# Mutations in a minibinder for serine acetyltransferase

Target, serine acetyltransferase from Vibrionaceae: MIKNKNDLVVYLKRDKEALGAKGLKSYFFNNIWRFQRALRKHEYHHNRKSLLRYYYKYKHNKLGEKLGFTIPINCFGKGLSIAHYGTICVNGKARIGDNCRIHVCVNIGASRENSNNVPKIGDNCYIGPGAKLYGAIEIGDNVSIGANSVVNKSFDSNVTIVGVPARVIK

Starting binder, 85 residues: SSYRDVSPEFLRAVEELRRAVRSGSPSAAEVFRRLSRSMMGRLEDEEDREFARNNPRMVAGFLGMDLVASGVITEDQARRFLRAL

Folding the sequences together gives this model.
Amino acid sequence: MIKNKNDLVVYLKRDKEALGAKGLKSYFFNNIWRFQRALRKHEYHHNRKSLLRYYYKYKHNKLGEKLGFTIPINCFGKGLSIAHYGTICVNGKARIGDNCRIHVCVNIGASRENSNNVPKIGDNCYIGPGAKLYGAIEIGDNVSIGANSVVNKSFDSNVTIVGVPARVIK
Amino acid sequence: SSYRDVSPEFLRAVEELRRAVRSGSPSAAEVFRRLSRSMMGRLEDEEDREFARNNPRMVAGFLGMDLVASGVITEDQARRFLRAL
């Protein structure tokens, strides 16, 4: 969570590195990097109750609408790598660790029965395109989630899961 | 809550607005206008400053919402100040 200016600098640096977003061309024209900068600035100003909070909320939401992202603040750790523009929907109570790479057509949601039943996902996870994760599940560290997988139960660290419903393949 | 990442001059202007509102001073709308212009010029990135130049009423609206949430002004006062821009 971004609690102070130093945290903001670290998160921006780690996200930039994860995206490979070097140079002025990336700064101005890489819309994923523009979105992630707005996301992190919104997190910072929200968590500190800044007088710039509503401006960065607007910027974050506007870029999200443009790219198809519903990605709330304080869901992702540092080093987030969003692979492409396209629909991504994450419930605001979900928690995902550091160094996540996430593709498009992904949903990370609550169970229908209880809005507090949301996924918790560890560090260094890969979330393939079309993956659907939902309910009160816990995913460990270093998990690769295959394309179009439906993840409705918990999985330990250091596995690759695929399928409908997802299962460990290695 | 901390406003440490906002300039001392801006924070002094926020306190000036708080006093003007509490005292019922007719200058409160003018202080709000000055705050709004100051906020626009203090955005860090050129993209943000360009947005503010092209959308001054929206940025003033965002400032108004933050001032309401912080308890500096009421929603009615924010609406009145924005109409006066």

The site is largely helical. The target presents a nonpolar patch of Leu51, Leu52, Tyr54, Tyr55 and Tyr58, bordered by lysines and arginines. The starting binder covers the patch with side chains such as Leu43, Phe51 and Phe62 and meets the basic border with acidic residues. All structures and binding effects described here are computed; none is measured.

Design 1. Phe62Tyr is a poorer predicted binder than the starting design, which is retained. Binder Phe62, in helix 4, lies against target Tyr54, Tyr55 and Tyr58. The added hydroxyl may be hard to accommodate among these rings, but the variant has no reliable modelled position from which to judge.

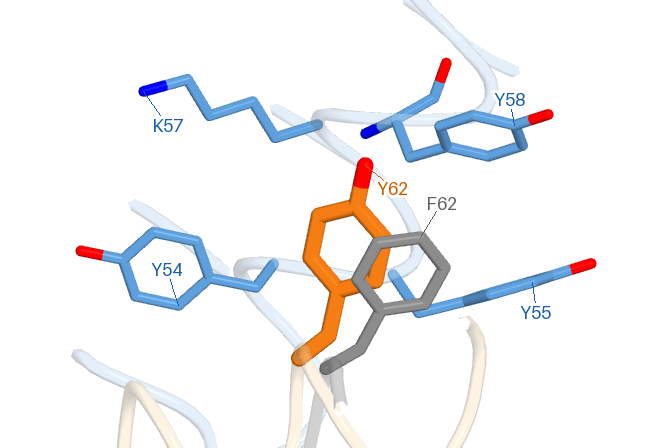
Phe62Tyr overlaid on the earlier pose near target Tyr54, Tyr55 and Tyr58, with the old side chain gray, the new one orange and target residues blue. In every panel, a dashed line is a polar contact in that particular model; the description keeps to bonds found in a majority of the models.

Design 2. Phe10Leu gives a predicted gain and is carried forward. Both side chains reach from helix 1 to target Leu51, which binder Met39 and Leu63 now also contact. The smaller residue may let its neighbors close around that leucine.

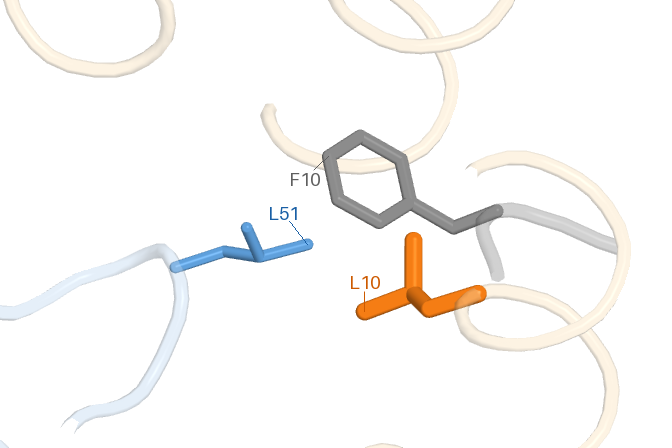
Phe10Leu beside target Leu51.

Design 3. Glu15Arg with Asp66Ala produces a large predicted gain, and both are kept. Binder position 15 has no persistent target contact in either form. In helix 4, Ala66 still rests on target Leu51 and Tyr54 but lacks the aspartate's salt bridge to Arg53, and binder Leu10 loses contact with Leu51. Removing a charge from a nonpolar surface could outweigh these losses, although neither mutation is tested alone.

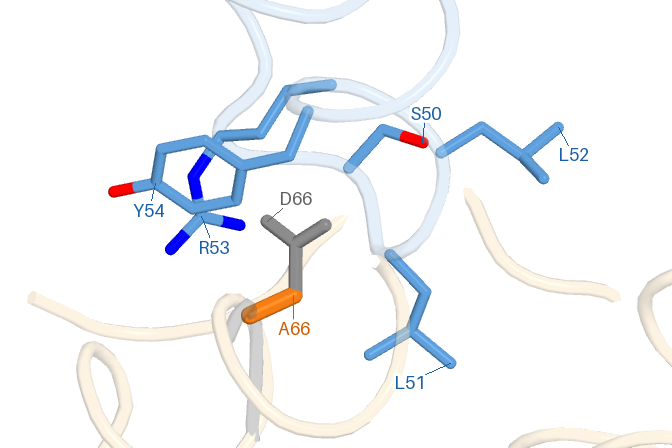
Asp66Ala with target residues Ser50 through Tyr54.

Design 4. Met65Gln leaves predicted binding about level with the best design so far and is not adopted. Glutamine, similar in length to methionine, preserves the contact between helix 4 and target Tyr54.

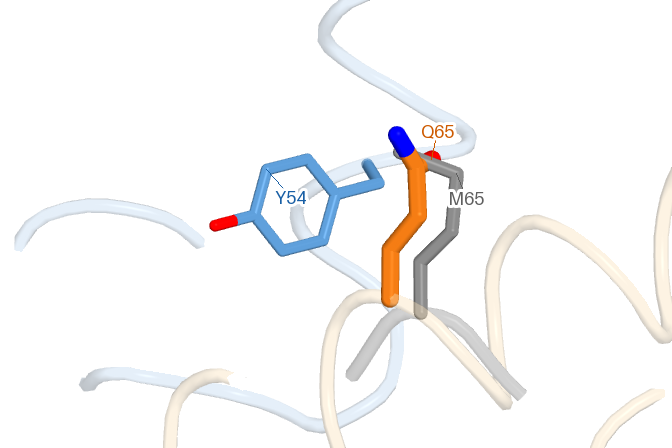
Met65Gln beside target Tyr54.

Design 5. Arg42Lys makes little difference to the prediction and is set aside. This helix 2 position keeps its positive charge, and neither residue engages the target consistently.

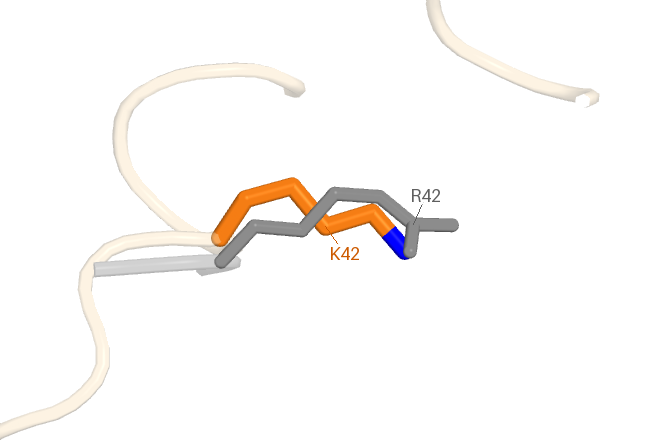
Arg42Lys, with no target residue close enough to draw.

Design 6. Ser2Gly is about neutral in the calculation, so serine stays. Near the binder's N terminus, serine only grazes target Lys49, and glycine has similarly marginal contact with Lys49 and Arg53.

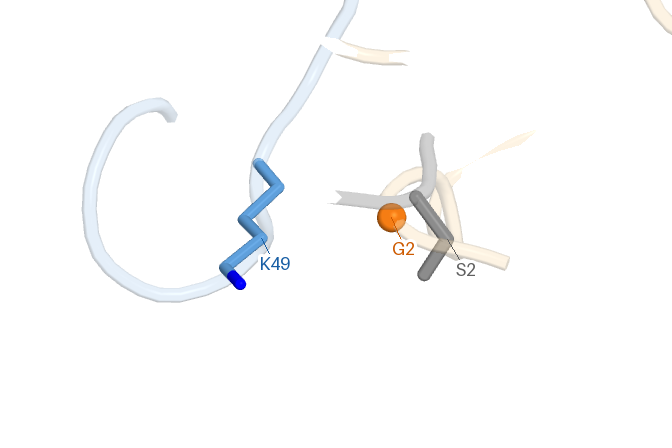
Ser2Gly near target Lys49.

Design 7. Asp45Tyr causes a large predicted loss and is discarded. Binder Asp45, in the loop before helix 3, hydrogen-bonds to target Tyr27 and forms a salt bridge with Lys41. Tyrosine merely lies against Lys41, and binder Leu43 loses contact with target Tyr55 and Tyr56. The bulky, uncharged ring appears both to remove a polar anchor and to disturb the loop.

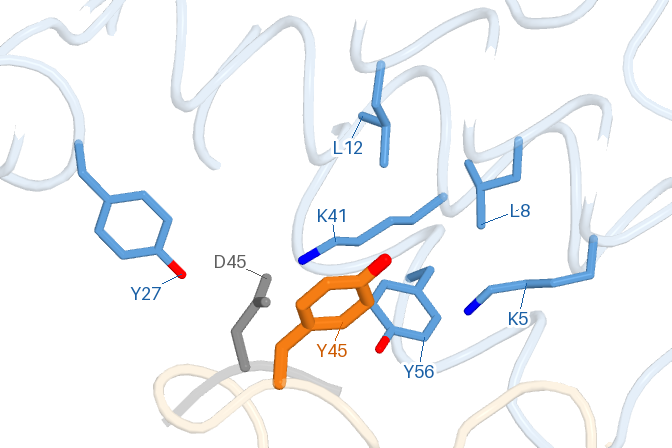
Asp45Tyr among target residues including Tyr27, Lys41 and Tyr56.

Design 8. Leu43Phe, Ala69Glu and Ser70Asp together make a better predicted binder, which becomes the best design so far. In the loop, Phe43 offers a broader surface to the same target residues, Leu52, Tyr55 and Tyr56. In helix 4, Glu69 and Asp70 replace glancing contacts with salt bridges to target Arg53, and Glu69 also lies against and hydrogen-bonds to Tyr54. Binder Glu47 gains a salt bridge to target Lys59, binder Leu67 meets target Leu51, and binder Arg4 approaches the like-charged target Arg48. Aromatic packing and charge pairing may both contribute, but their shares are unresolved.

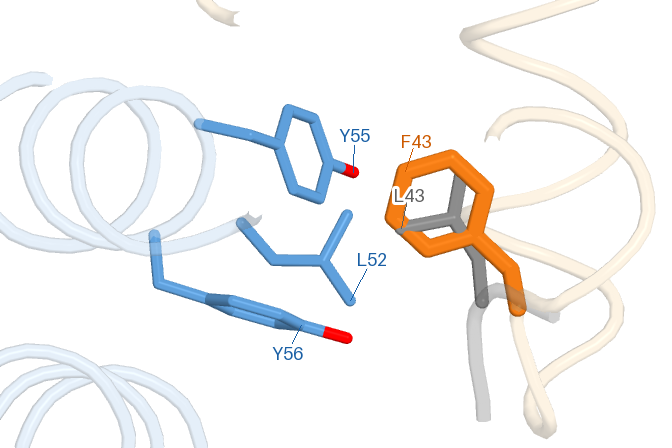
Leu43Phe against target Leu52, Tyr55 and Tyr56.

Design 9. Asp45Glu brings no clear predicted change and is not retained. The longer side chain keeps the salt bridge to target Lys41, adds another to Arg37 and hydrogen-bonds to Tyr27. Given the tyrosine result, a negative charge seems to matter more here than its exact reach.

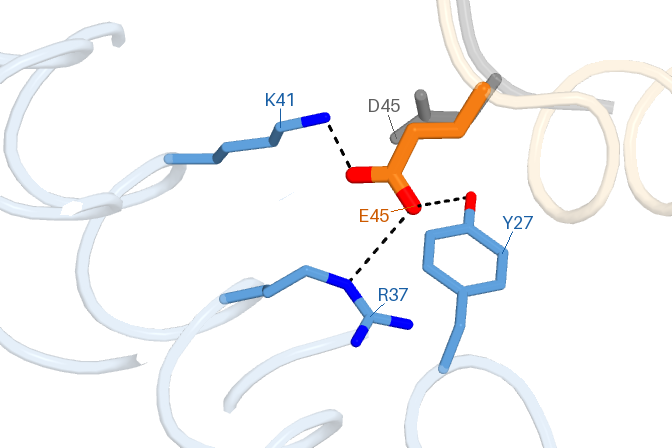
Asp45Glu with target Tyr27, Arg37 and Lys41.

Design 10. Met58Arg with Met65Gln is neither favored nor disfavored, and both methionines stay. In helix 4, Arg58 keeps the contact with target Tyr58 and adds a hydrogen bond to it, while Gln65 remains against target Tyr54. Binder Glu47 also pairs with target Arg37. The extra polar contacts yield no evident benefit.

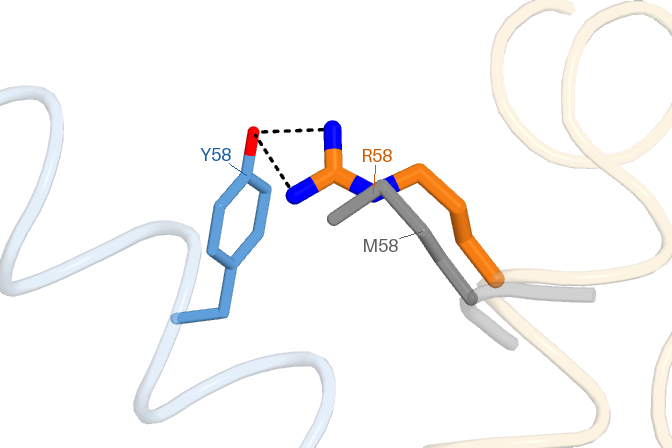
Met58Arg beside target Tyr58.

Design 11. The combination of Asp48Leu, Glu69Tyr and Asp70Trp is strongly disfavored by the calculation and is dropped. Binder Asp48, in helix 3, normally hydrogen-bonds to target Tyr55 and Tyr56 and pairs with Lys59, while binder Glu69 and Asp70 pair with target Arg53. The replacements cannot form these salt bridges, which plausibly explains the loss. The variant cannot be placed reliably, however, and no single mutation can be blamed.

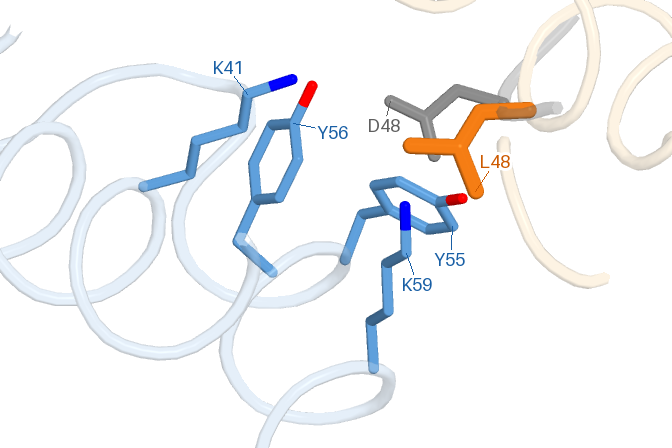
Asp48Leu overlaid on the earlier pose, with target Lys41, Tyr55, Tyr56 and Lys59.

Design 12. Ser2Gly, now made in design 8, again leaves the prediction essentially unchanged and is not kept. Serine only brushes target Arg48, so little is lost when glycine makes no lasting contact.

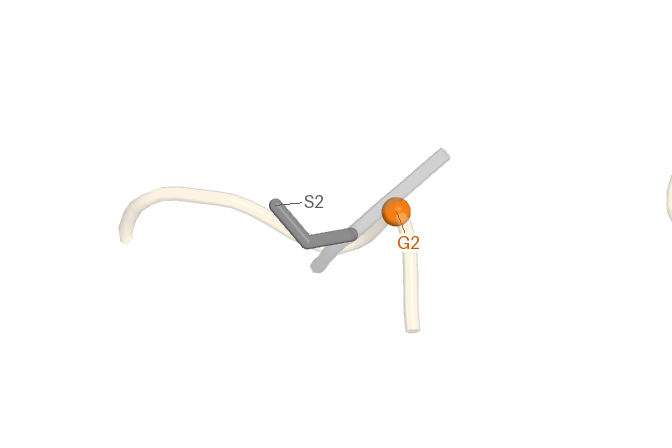
Ser2Gly, with no target residue within drawing range.

Design 13. Tyr3Phe, Asp48Glu and Leu67Val yield a poorer predicted binder, and design 8 stands. Binder position 3 loses its contact with target Leu51, and the shorter Val67 scarcely reaches that residue. Binder Glu48 still lies against target Tyr55 and Tyr56 but hydrogen-bonds only to the latter, and its salt bridge moves from Lys59 to Lys41. Binder Glu47 also loses target Lys59, while binder Arg4 moves away from target Arg48. Either thinner cover of Leu51 or the rearranged polar contacts could be responsible.

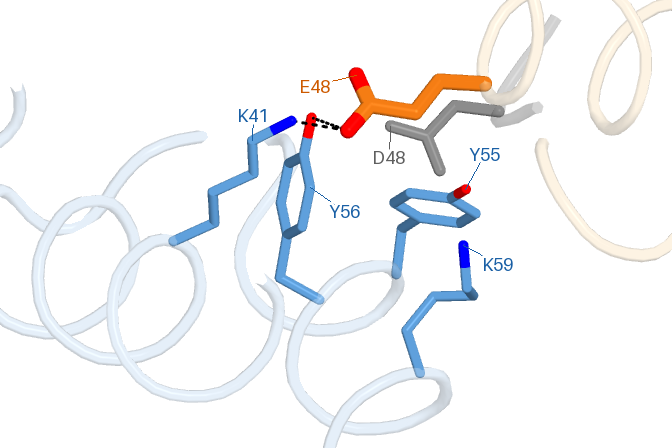
Asp48Glu with target Lys41, Tyr55, Tyr56 and Lys59.

Design 14. Ser1Met has no appreciable predicted effect and is left out. The binder's terminal serine just skims target Lys49, and methionine finds no stable partner.

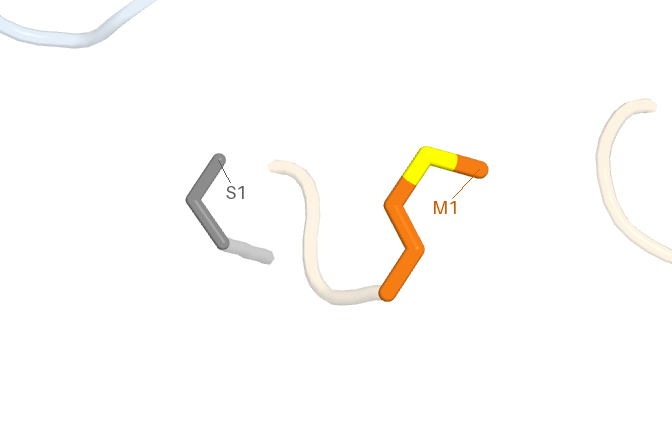
Ser1Met, with the old binder overlaid on the new pose and no target residue close enough to draw.

Design 15. Met65Gln, tested alone in design 8, is about even with it in the calculation, so methionine remains. Contact with target Tyr54 persists, suggesting again that either flexible side chain serves.

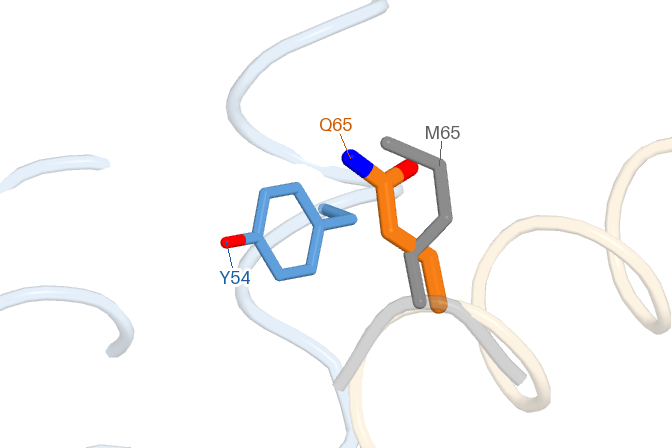
Met65Gln next to target Tyr54.

Design 16. With Val6Asp and Arg49Lys, predicted binding holds roughly steady, and neither is adopted. Binder loop position 6 goes from no regular contact to slight contact with target Ser50 and Leu51, while binder position 49, in helix 3, remains unengaged. Binder Glu47 pairs with target Arg37, again without evident benefit.

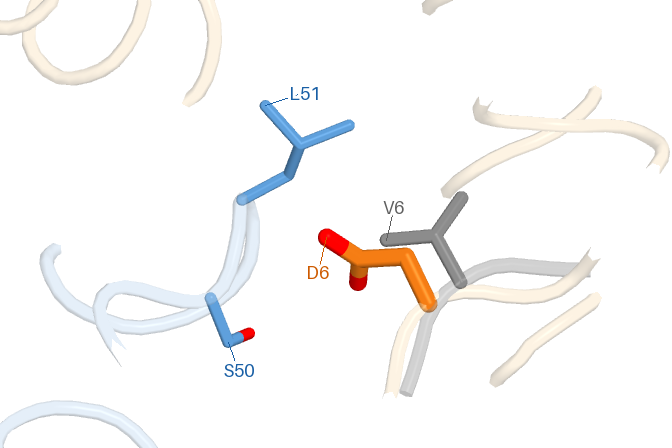
Val6Asp near target Ser50 and Leu51.

Design 17. Arg4Asp with Val31Ile gives neither a clear predicted gain nor a loss and is not carried forward. The first mutation removes a positive binder charge lying against target Arg48, but the aspartate forms no salt bridge in its place. Binder position 31, in helix 2, has no sustained target contact before or after.

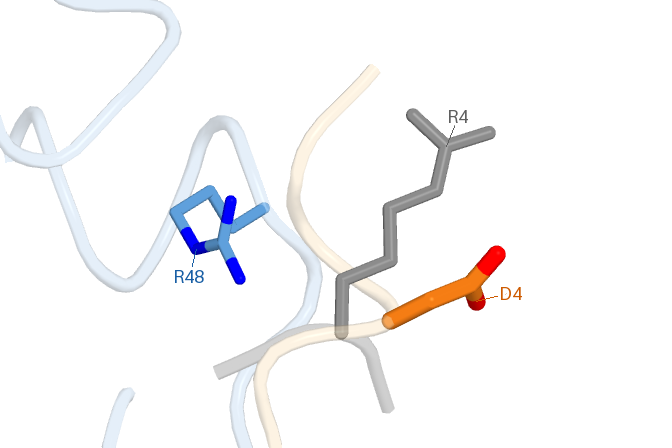
Arg4Asp near target Arg48.

The best design overall is design 8, which carries Phe10Leu, Glu15Arg, Leu43Phe, Asp66Ala, Ala69Glu and Ser70Asp. It is a far better predicted binder than the start, and its interface is modelled with confidence.

Final binder: SSYRDVSPELLRAVRELRRAVRSGSPSAAEVFRRLSRSMMGRFEDEEDREFARNNPRMVAGFLGMALVEDGVITEDQARRFLRAL

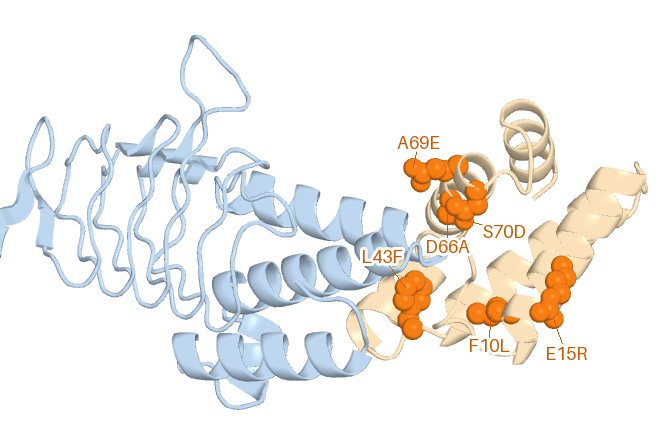
The final complex, with the target pale blue, the binder pale orange and side chains that differ from the start as orange spheres.

For this target, the predictions favor a nonpolar center with an acidic rim. Binder Phe43, Phe51 and Phe62 cover the target's exposed tyrosines, while binder Tyr3, Met39, Leu63, Ala66 and Leu67 surround target Leu51. Leucine is preferred to phenylalanine at binder position 10, and a small, uncharged residue at 66 appears suitable, though it is only tested alongside Glu15Arg. On the rim, the favored arrangement has aspartate or glutamate at binder position 45 facing target Lys41, binder Asp48 facing target Lys59, and binder Glu69 and Asp70 facing target Arg53. Binder positions 1, 2, 42 and 65 tolerate the mutations tried.

The calculation disfavors tyrosine at binder positions 45 and 62. On the evidence of combined mutations, it also argues against replacing the rim acids with large nonpolar residues, and against thinning the cover of target Leu51 while lengthening binder Asp48. An added hydrogen bond or salt bridge does not by itself ensure a predicted gain.